The target was a knottin scorpion toxin-like domain-containing protein from wheat (Triticum aestivum).

Target sequence: MQMRSATLCFLIILVLLGSSTHAENCNTHEITIDACVKPICKLACLASYGKHLREYGCTGSPPVICVCYVCHD

Starting antibody Fv (heavy chain H:, light chain L:, each numbered sequentially; unprefixed residues are the target's): VH: DVQLQESGPGLVKPSQSLSLTCSVTGYSKYKWAKENWIRQFPGNKLEWMGYIFNDEFIYYNPSLKNRVSITRDTSKNQFFLKLNSVTAEDTARYYCTRDSGADSYWGQGTLVTVSA VL: DIVMTQSQKFMSTSVGDRVSITCKASQNVDDNVAWYQQKPGQSPKLLIYSASNRSTGVPDRFTGSGSGTDFTLTINNMKSEDLADYFCQQMLVETSTFGAGTKLELK

Backbone model:
Amino acid sequence: MQMRSATLCFLIILVLLGSSTHAENCNTHEITIDACVKPICKLACLASYGKHLREYGCTGSPPVICVCYVCHD
Amino acid sequence: DVQLQESGPGLVKPSQSLSLTCSVTGYSKYKWAKENWIRQFPGNKLEWMGYIFNDEFIYYNPSLKNRVSITRDTSKNQFFLKLNSVTAEDTARYYCTRDSGADSYWGQGTLVTVSA
Amino acid sequence: DIVMTQSQKFMSTSVGDRVSITCKASQNVDDNVAWYQQKPGQSPKLLIYSASNRSTGVPDRFTGSGSGTDFTLTINNMKSEDLADYFCQQMLVETSTFGAGTKLELK
């Protein structure tokens, strides 16, 4: 999954799918990883944000940025 | 520039525990990496045994979950394998690895023979 | 349990050939597949990560492709130093499995 334009579309889709719950405060956070692969990115996001992690992905060319989508109630 | 070295006894009797140490030296530019144990059987089949990540996340191969444990000593830059209740089927070359995804560092492997 | 199947145990090839080694996952693993080369007496060496990205120092005659369940390692312009065992690996967070390997041989 590409993160450039898909990051914005992805966030819009997540808001639409989750908006029936309301009241979540969500943000994206970036972690620089020298070579980002999705399983390592997931682990890094979980280590940083725990149960608040909603989604994650690698972006850049080459992919060196791990993006964590994090929501707090 | 990262080097890994396995150490431990090369001969273990059936029903005993196998214990190995992986010593990590050198500089890694990869903060986020899995530290794995992987073994290779006679006939060259590879089996992932498990990994530890960030001292918090430990995952084991389900076929080995009740026999395997992986621990880490960050102060010595070492991580460890313990495999309980070994049989001859556990005879293999055991590798430790550090895997960032884009790069994968492997030790030379150490042969462990399980024999009476 | 995710099984990685390399249906070709042995492949006979010649210098200069294009060789394609296949690997099939028993369920969707997205692009979370790596390929390794292992020469006799050596540890496995990472060639391809995330299905299609070459690791540092890997010659561009090695290419990886596929996603989901079907993956291919292609060697263009086969060289004698490419004679080795080749393994695919799926590497999710919770589990990892290797294929049984494909051994390249000269005709």

All structures and binding changes here reflect a model's predictions, not measurements.

## Mutant 1

Under H:E35Y + H:F57L, the predicted interface became stronger, and this mutant became the incumbent. In CDR-H2, H:Leu57 covered the same helical patch as phenylalanine had (Leu43, Leu46 and Ala47), so an aromatic ring seemed unnecessary there. Position H:35 made no steady contact before or after, while H:Tyr30 gained Ala35 and H:Tyr59 gained Leu43. Neither mutation could be credited alone.

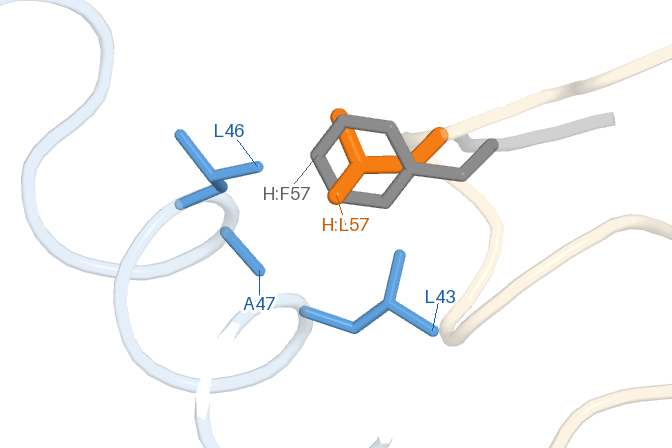
H:F57L beside Leu43, Leu46 and Ala47, with the old side chain gray, the new one orange and target residues blue. Each close-up shows one of several predicted models, with close polar atoms joined by dashes; some don't hold up in repeat predictions, and the text doesn't count them.

## Mutant 2

For H:Y30L + H:L57W, predicted binding strength fell sharply, and no reliable complex emerged. H:Tyr30 in CDR-H1 had rested on the loop residues Asp34 and Ala35. Losing that ring, or crowding the helix with tryptophan at H:57, could have been responsible.

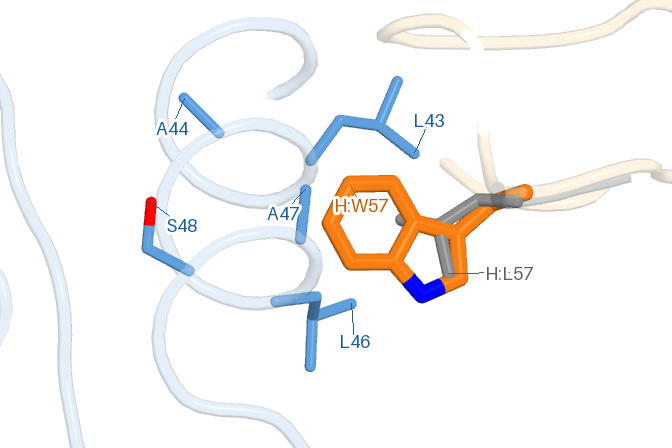
H:L57W near Leu43, Leu46 and Ala47, overlaid on the earlier pose.

## Mutant 3

Edited by H:L57F + L:V93P, the antibody was predicted to bind far less strongly and could not be placed with confidence. L:Val93 in CDR-L3 had nestled against Pro39, Lys42 and Leu43. Since the starting design had accommodated H:Phe57, suspicion fell on proline, which restricts the backbone and may have distorted the loop.

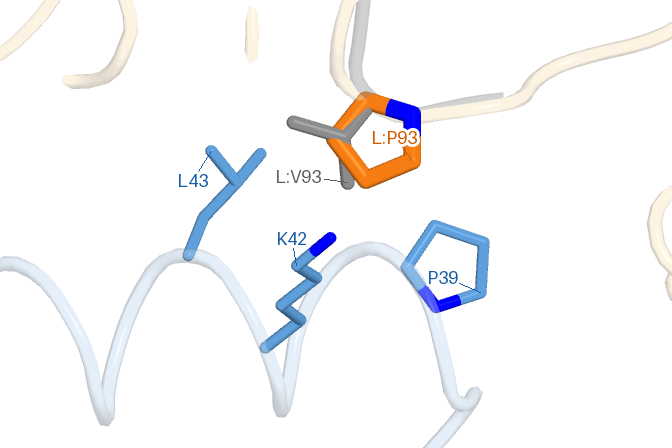
L:V93P beside Pro39, Lys42 and Leu43.

## Mutant 4

With H:Y30T + H:K34I, the predicted verdict was improvement, and both mutations were carried forward. H:Thr30 gave up the tyrosine's contacts with Asp34 and Ala35, so these were evidently dispensable. H:Lys34 had lain against Ile40 and Leu43, and isoleucine kept the Ile40 contact. Removing a charge from this nonpolar surface plausibly helped.

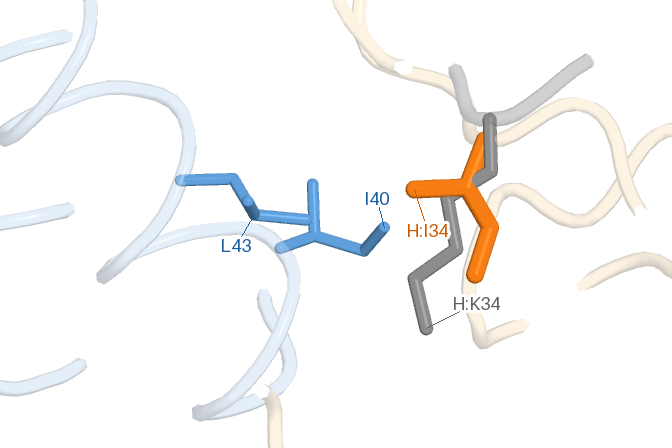
H:K34I beside Ile40 and Leu43.

## Mutant 5

Predicted binding after H:W32I + L:N32L was far worse than the incumbent's. H:Trp32 had spanned Ile31, Ile33 and Ala44, linking the target's strand, loop and helix, whereas isoleucine reached only Ile33. In CDR-L1, L:Leu32 kept the asparagine's Pro39 contact and added Lys38. The loss of the broad indole ring was the likelier cause.

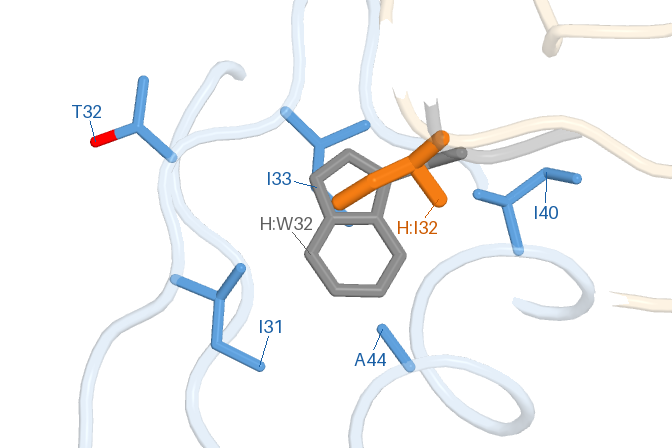
H:W32I near Ile31, Ile33 and Ala44.

## Mutant 6

Under H:T30Y + H:L57F, the modelled interface became weaker. The restored H:Tyr30 met Asp34 again, and H:Phe57 touched the same residues as leucine. L:Tyr49 even gained Ala35, and L:Met91 settled onto Pro39. These added contacts left the decline unexplained.

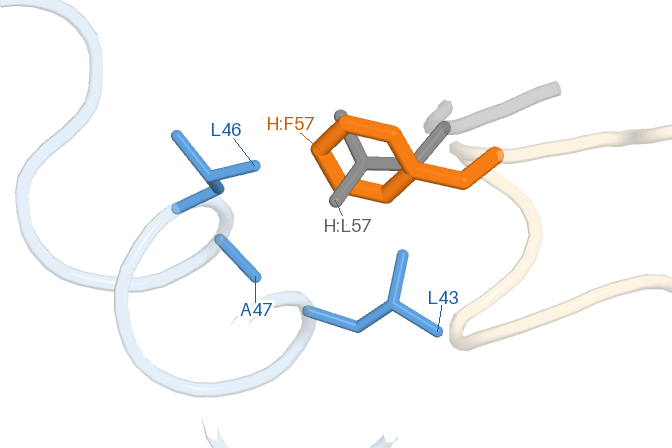
H:L57F beside Leu43, Leu46 and Ala47.

## Mutant 7

For H:L57I + H:G101F, expected binding strength dropped steeply, with no dependable pose. H:Gly101 in CDR-H3 had only grazed Val37 and Ile40, but there may have been no room for a ring. Isoleucine's branching at H:57 could also have fitted the helix poorly.

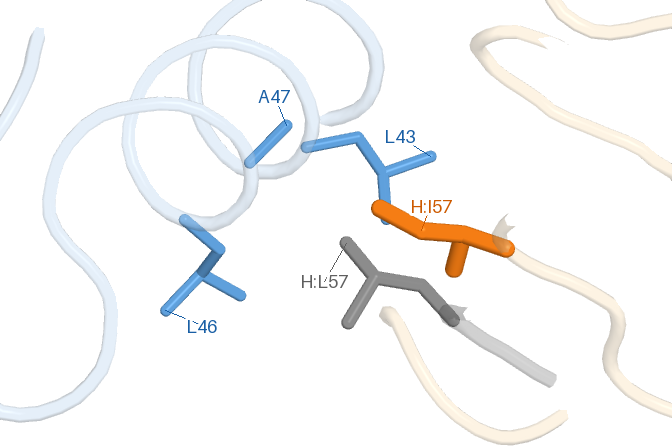
H:L57I beside Leu43, Leu46 and Ala47.

## Mutant 8

Edited by H:F53Y + H:L57G + H:A102G + L:N32V, the antibody was expected to bind much less strongly, and its placement became uncertain. H:Phe53 had covered Leu43, Ala44 and Ala47, so tyrosine brought a hydroxyl toward nonpolar surface, while H:Gly57 removed the neighboring side chain. H:Ala102 had merely brushed Ala35 and Val37, and L:Asn32 had touched Pro39. Poorer coverage of the helix was a plausible cause.

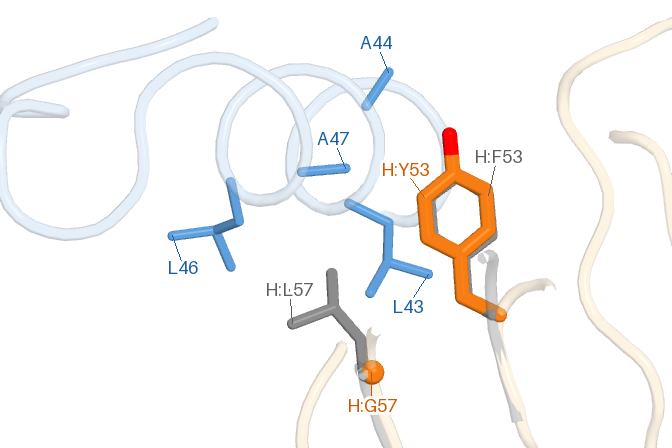
H:F53Y + H:L57G near Leu43, Ala44, Leu46 and Ala47, overlaid on the earlier pose.

## Mutant 9

With H:F53A + L:Y49R, the computed verdict was severe impairment, without a credible complex. Alanine removed the ring covering Leu43, Ala44 and Ala47, and arginine put a charge where the framework residue L:Tyr49 had leaned on Val37. Either could have undone hydrophobic packing.

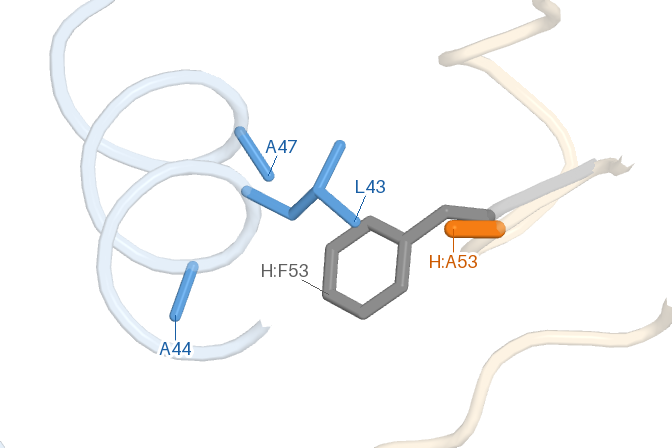
H:F53A near Leu43, Ala44 and Ala47, overlaid on the earlier pose.

## Mutant 10

Predicted binding after H:N54D + H:D55K + H:S100T + L:M91V was better than the incumbent's, and this mutant replaced it. H:Asp54 lay against Ala47, where asparagine had made no lasting contact, while H:55 still made none. H:Thr100 skimmed Val37 and Ile40 much as serine had, though no longer Ala35, and L:Val91, like methionine, only brushed Pro39. These modest changes did not clearly explain the gain.

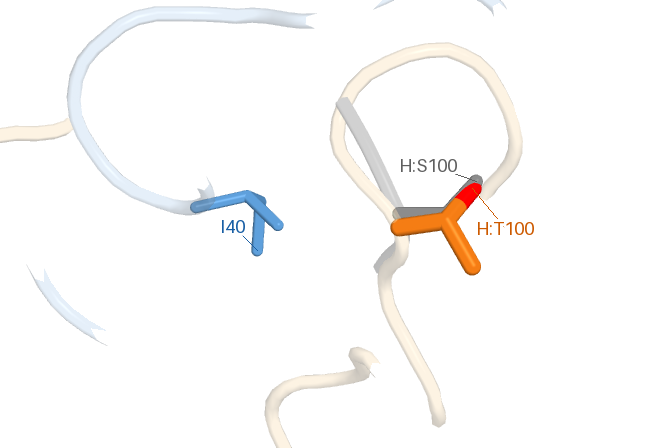
H:S100T beside Ile40.

## Mutant 11

Under H:D54M + L:S50I, the predicted interface became much weaker. In CDR-L2, L:Ile50 pressed on Val37, which serine had scarcely reached, and H:Phe53 gained Ile40. However, H:Met54 only grazed Ala47, L:Asn32 left Pro39, and the salt bridge from L:Asp31 to Lys38 broke. The extra bulk at L:50 may have displaced nearby CDR-L1.

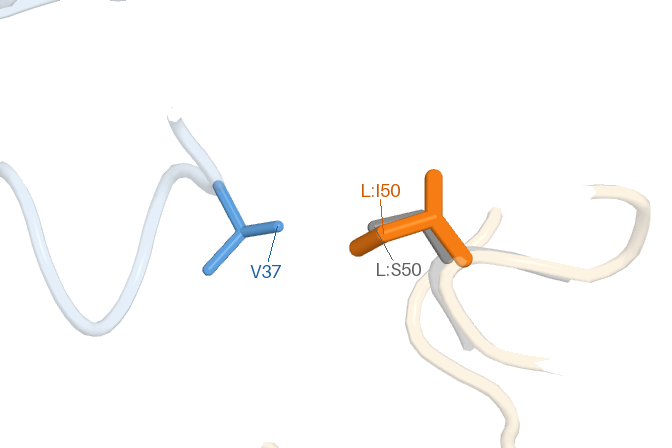
L:S50I beside Val37.

## Mutant 12

For H:Y51W + H:F53W + H:L57I + H:Y59Q, modelled binding strength shrank greatly. H:Trp51 met Pro39 instead of Leu43, H:Trp53 and H:Ile57 retained only Leu43, and H:Gln59 brushed Lys42 rather than Leu43 and Leu46. H:Trp32 traded Ile31 for Leu43 and Ala47, and L:Tyr49 gained Ala35, but H:Asp54 lost Ala47 and the Lys38 salt bridge disappeared. The larger rings may have forced CDR-H2 out of its close fit.

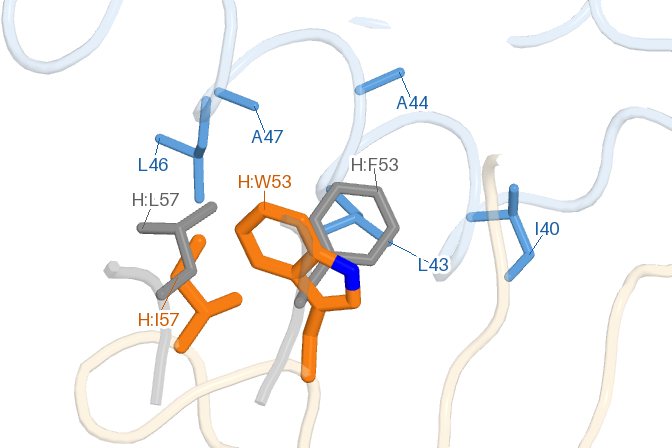
H:L57I + H:F53W near Leu43, Ala44, Leu46 and Ala47.

## Mutant 13

Edited by H:L57F + L:Y49F, the antibody was predicted to bind less strongly. L:Phe49 kept Val37 and added Ala35. H:Phe57 kept the leucine's partners, but nearby H:Asp54 lost Ala47. Every return to phenylalanine at H:57 had accompanied a decline, suggesting that leucine fitted better, although this mutation was never tested alone.

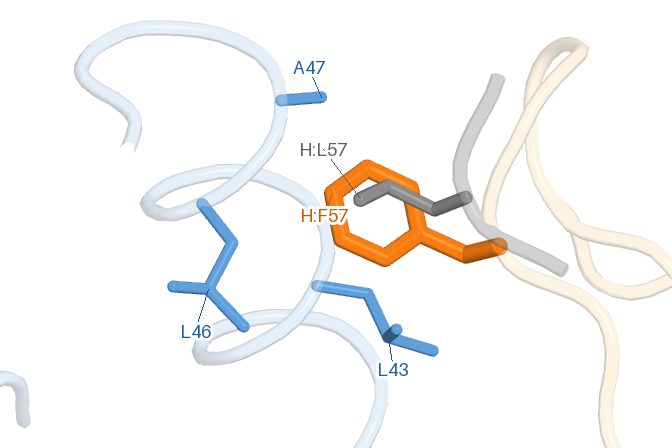
H:L57F beside Leu43, Leu46 and Ala47.

## Mutant 14

With H:K29Y + H:Y51F + H:F53E + L:E94W, the predicted verdict was heavy impairment, and no trustworthy pose remained. The mutations removed the partners for two salt bridges, H:Lys29 to Asp34 and L:Glu94 to Lys42. They also put a carboxylate at H:53, facing the nonpolar helix, and took the hydroxyl from H:Tyr51 beside Leu43. The charge changes seemed the likeliest culprits.

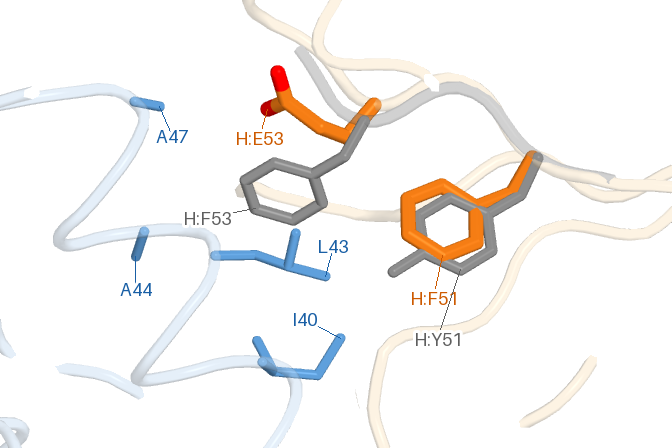
H:F53E + H:Y51F near Ile40, Leu43, Ala44 and Ala47, overlaid on the earlier pose.

## Mutant 15

Computed binding after H:K29R + H:Y51H + L:N32V + L:V91M was far worse than the incumbent's, and the pose shifted. H:Arg29 preserved the Asp34 salt bridge and L:Val32 kept Pro39, but H:His51 lost Leu43 and L:Met91 lost its faint touch on Pro39. H:Asp54 left Ala47, L:Val93 left Pro39, and the Lys38 salt bridge broke. The smaller, more polar histidine may have supported the helix poorly.

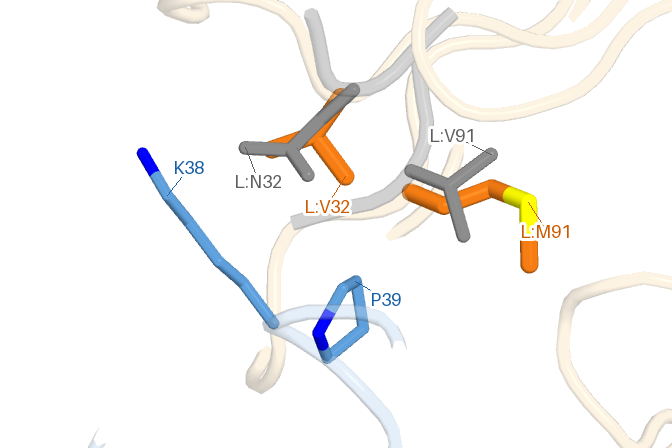
L:N32V + L:V91M near Lys38 and Pro39.

## Mutant 16

Under L:D31E + L:Y49P, the predicted interface became weaker. L:Glu31 kept the negative charge but lost the Lys38 salt bridge, suggesting that side-chain length mattered. L:Pro49 no longer reached Val37, and the bridge from L:Glu94 to Lys42 also vanished.

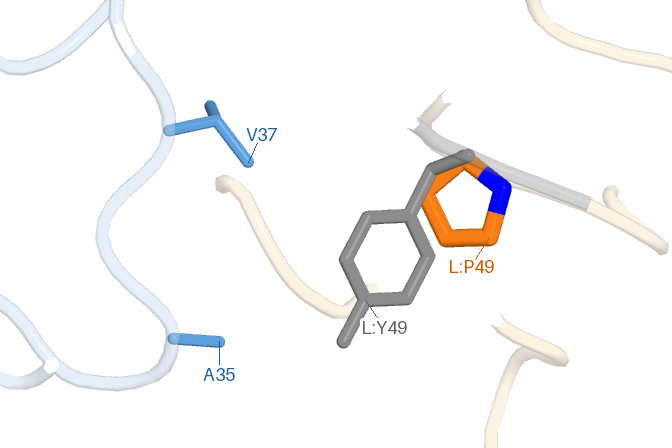
L:Y49P near Ala35 and Val37.

## The final design

Mutant 10 was the best overall, carrying H:Y30T + H:K34I + H:E35Y + H:N54D + H:D55K + H:F57L + H:S100T + L:M91V. Its predicted binding was far better than that of the start, though confidence in the modelled interface was only moderate.

Final sequence: VH: DVQLQESGPGLVKPSQSLSLTCSVTGYSKTKWAIYNWIRQFPGNKLEWMGYIFDKELIYYNPSLKNRVSITRDTSKNQFFLKLNSVTAEDTARYYCTRDTGADSYWGQGTLVTVSA VL: DIVMTQSQKFMSTSVGDRVSITCKASQNVDDNVAWYQQKPGQSPKLLIYSASNRSTGVPDRFTGSGSGTDFTLTINNMKSEDLADYFCQQVLVETSTFGAGTKLELK

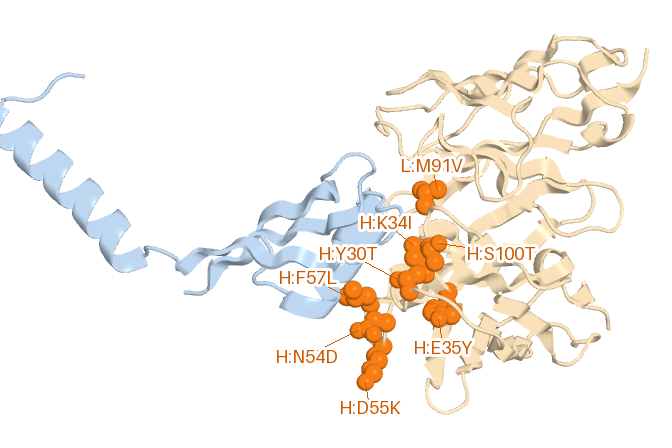
The final complex, with the target pale blue, the binder pale orange and side chains that differ from the start as orange spheres.

## What the target wanted

The predictions favored closely fitted, largely nonpolar side chains around the target's helix, especially Leu43. H:Ile34, H:Tyr51, H:Phe53, H:Leu57 and L:Val93 covered this face, with H:Asp54 beside Ala47. Aromatic rings were favored at H:Trp32, reaching from Ile31 and Ile33 to Ala44, and at L:Tyr49, against Val37, while L:Asn32 rested on Pro39. Around this core, the best design paired complementary charges: H:Lys29 with Asp34, L:Asp31 with Lys38 and L:Glu94 with Lys42.

The predictions disfavored shrinking H:Trp32, replacing H:Tyr51, H:Phe53 or H:Leu57, adding bulk at H:101 or L:50, introducing proline at L:49 or L:93, and breaking the salt bridges. Because every mutant combined mutations, these preferences at individual positions remained inferences.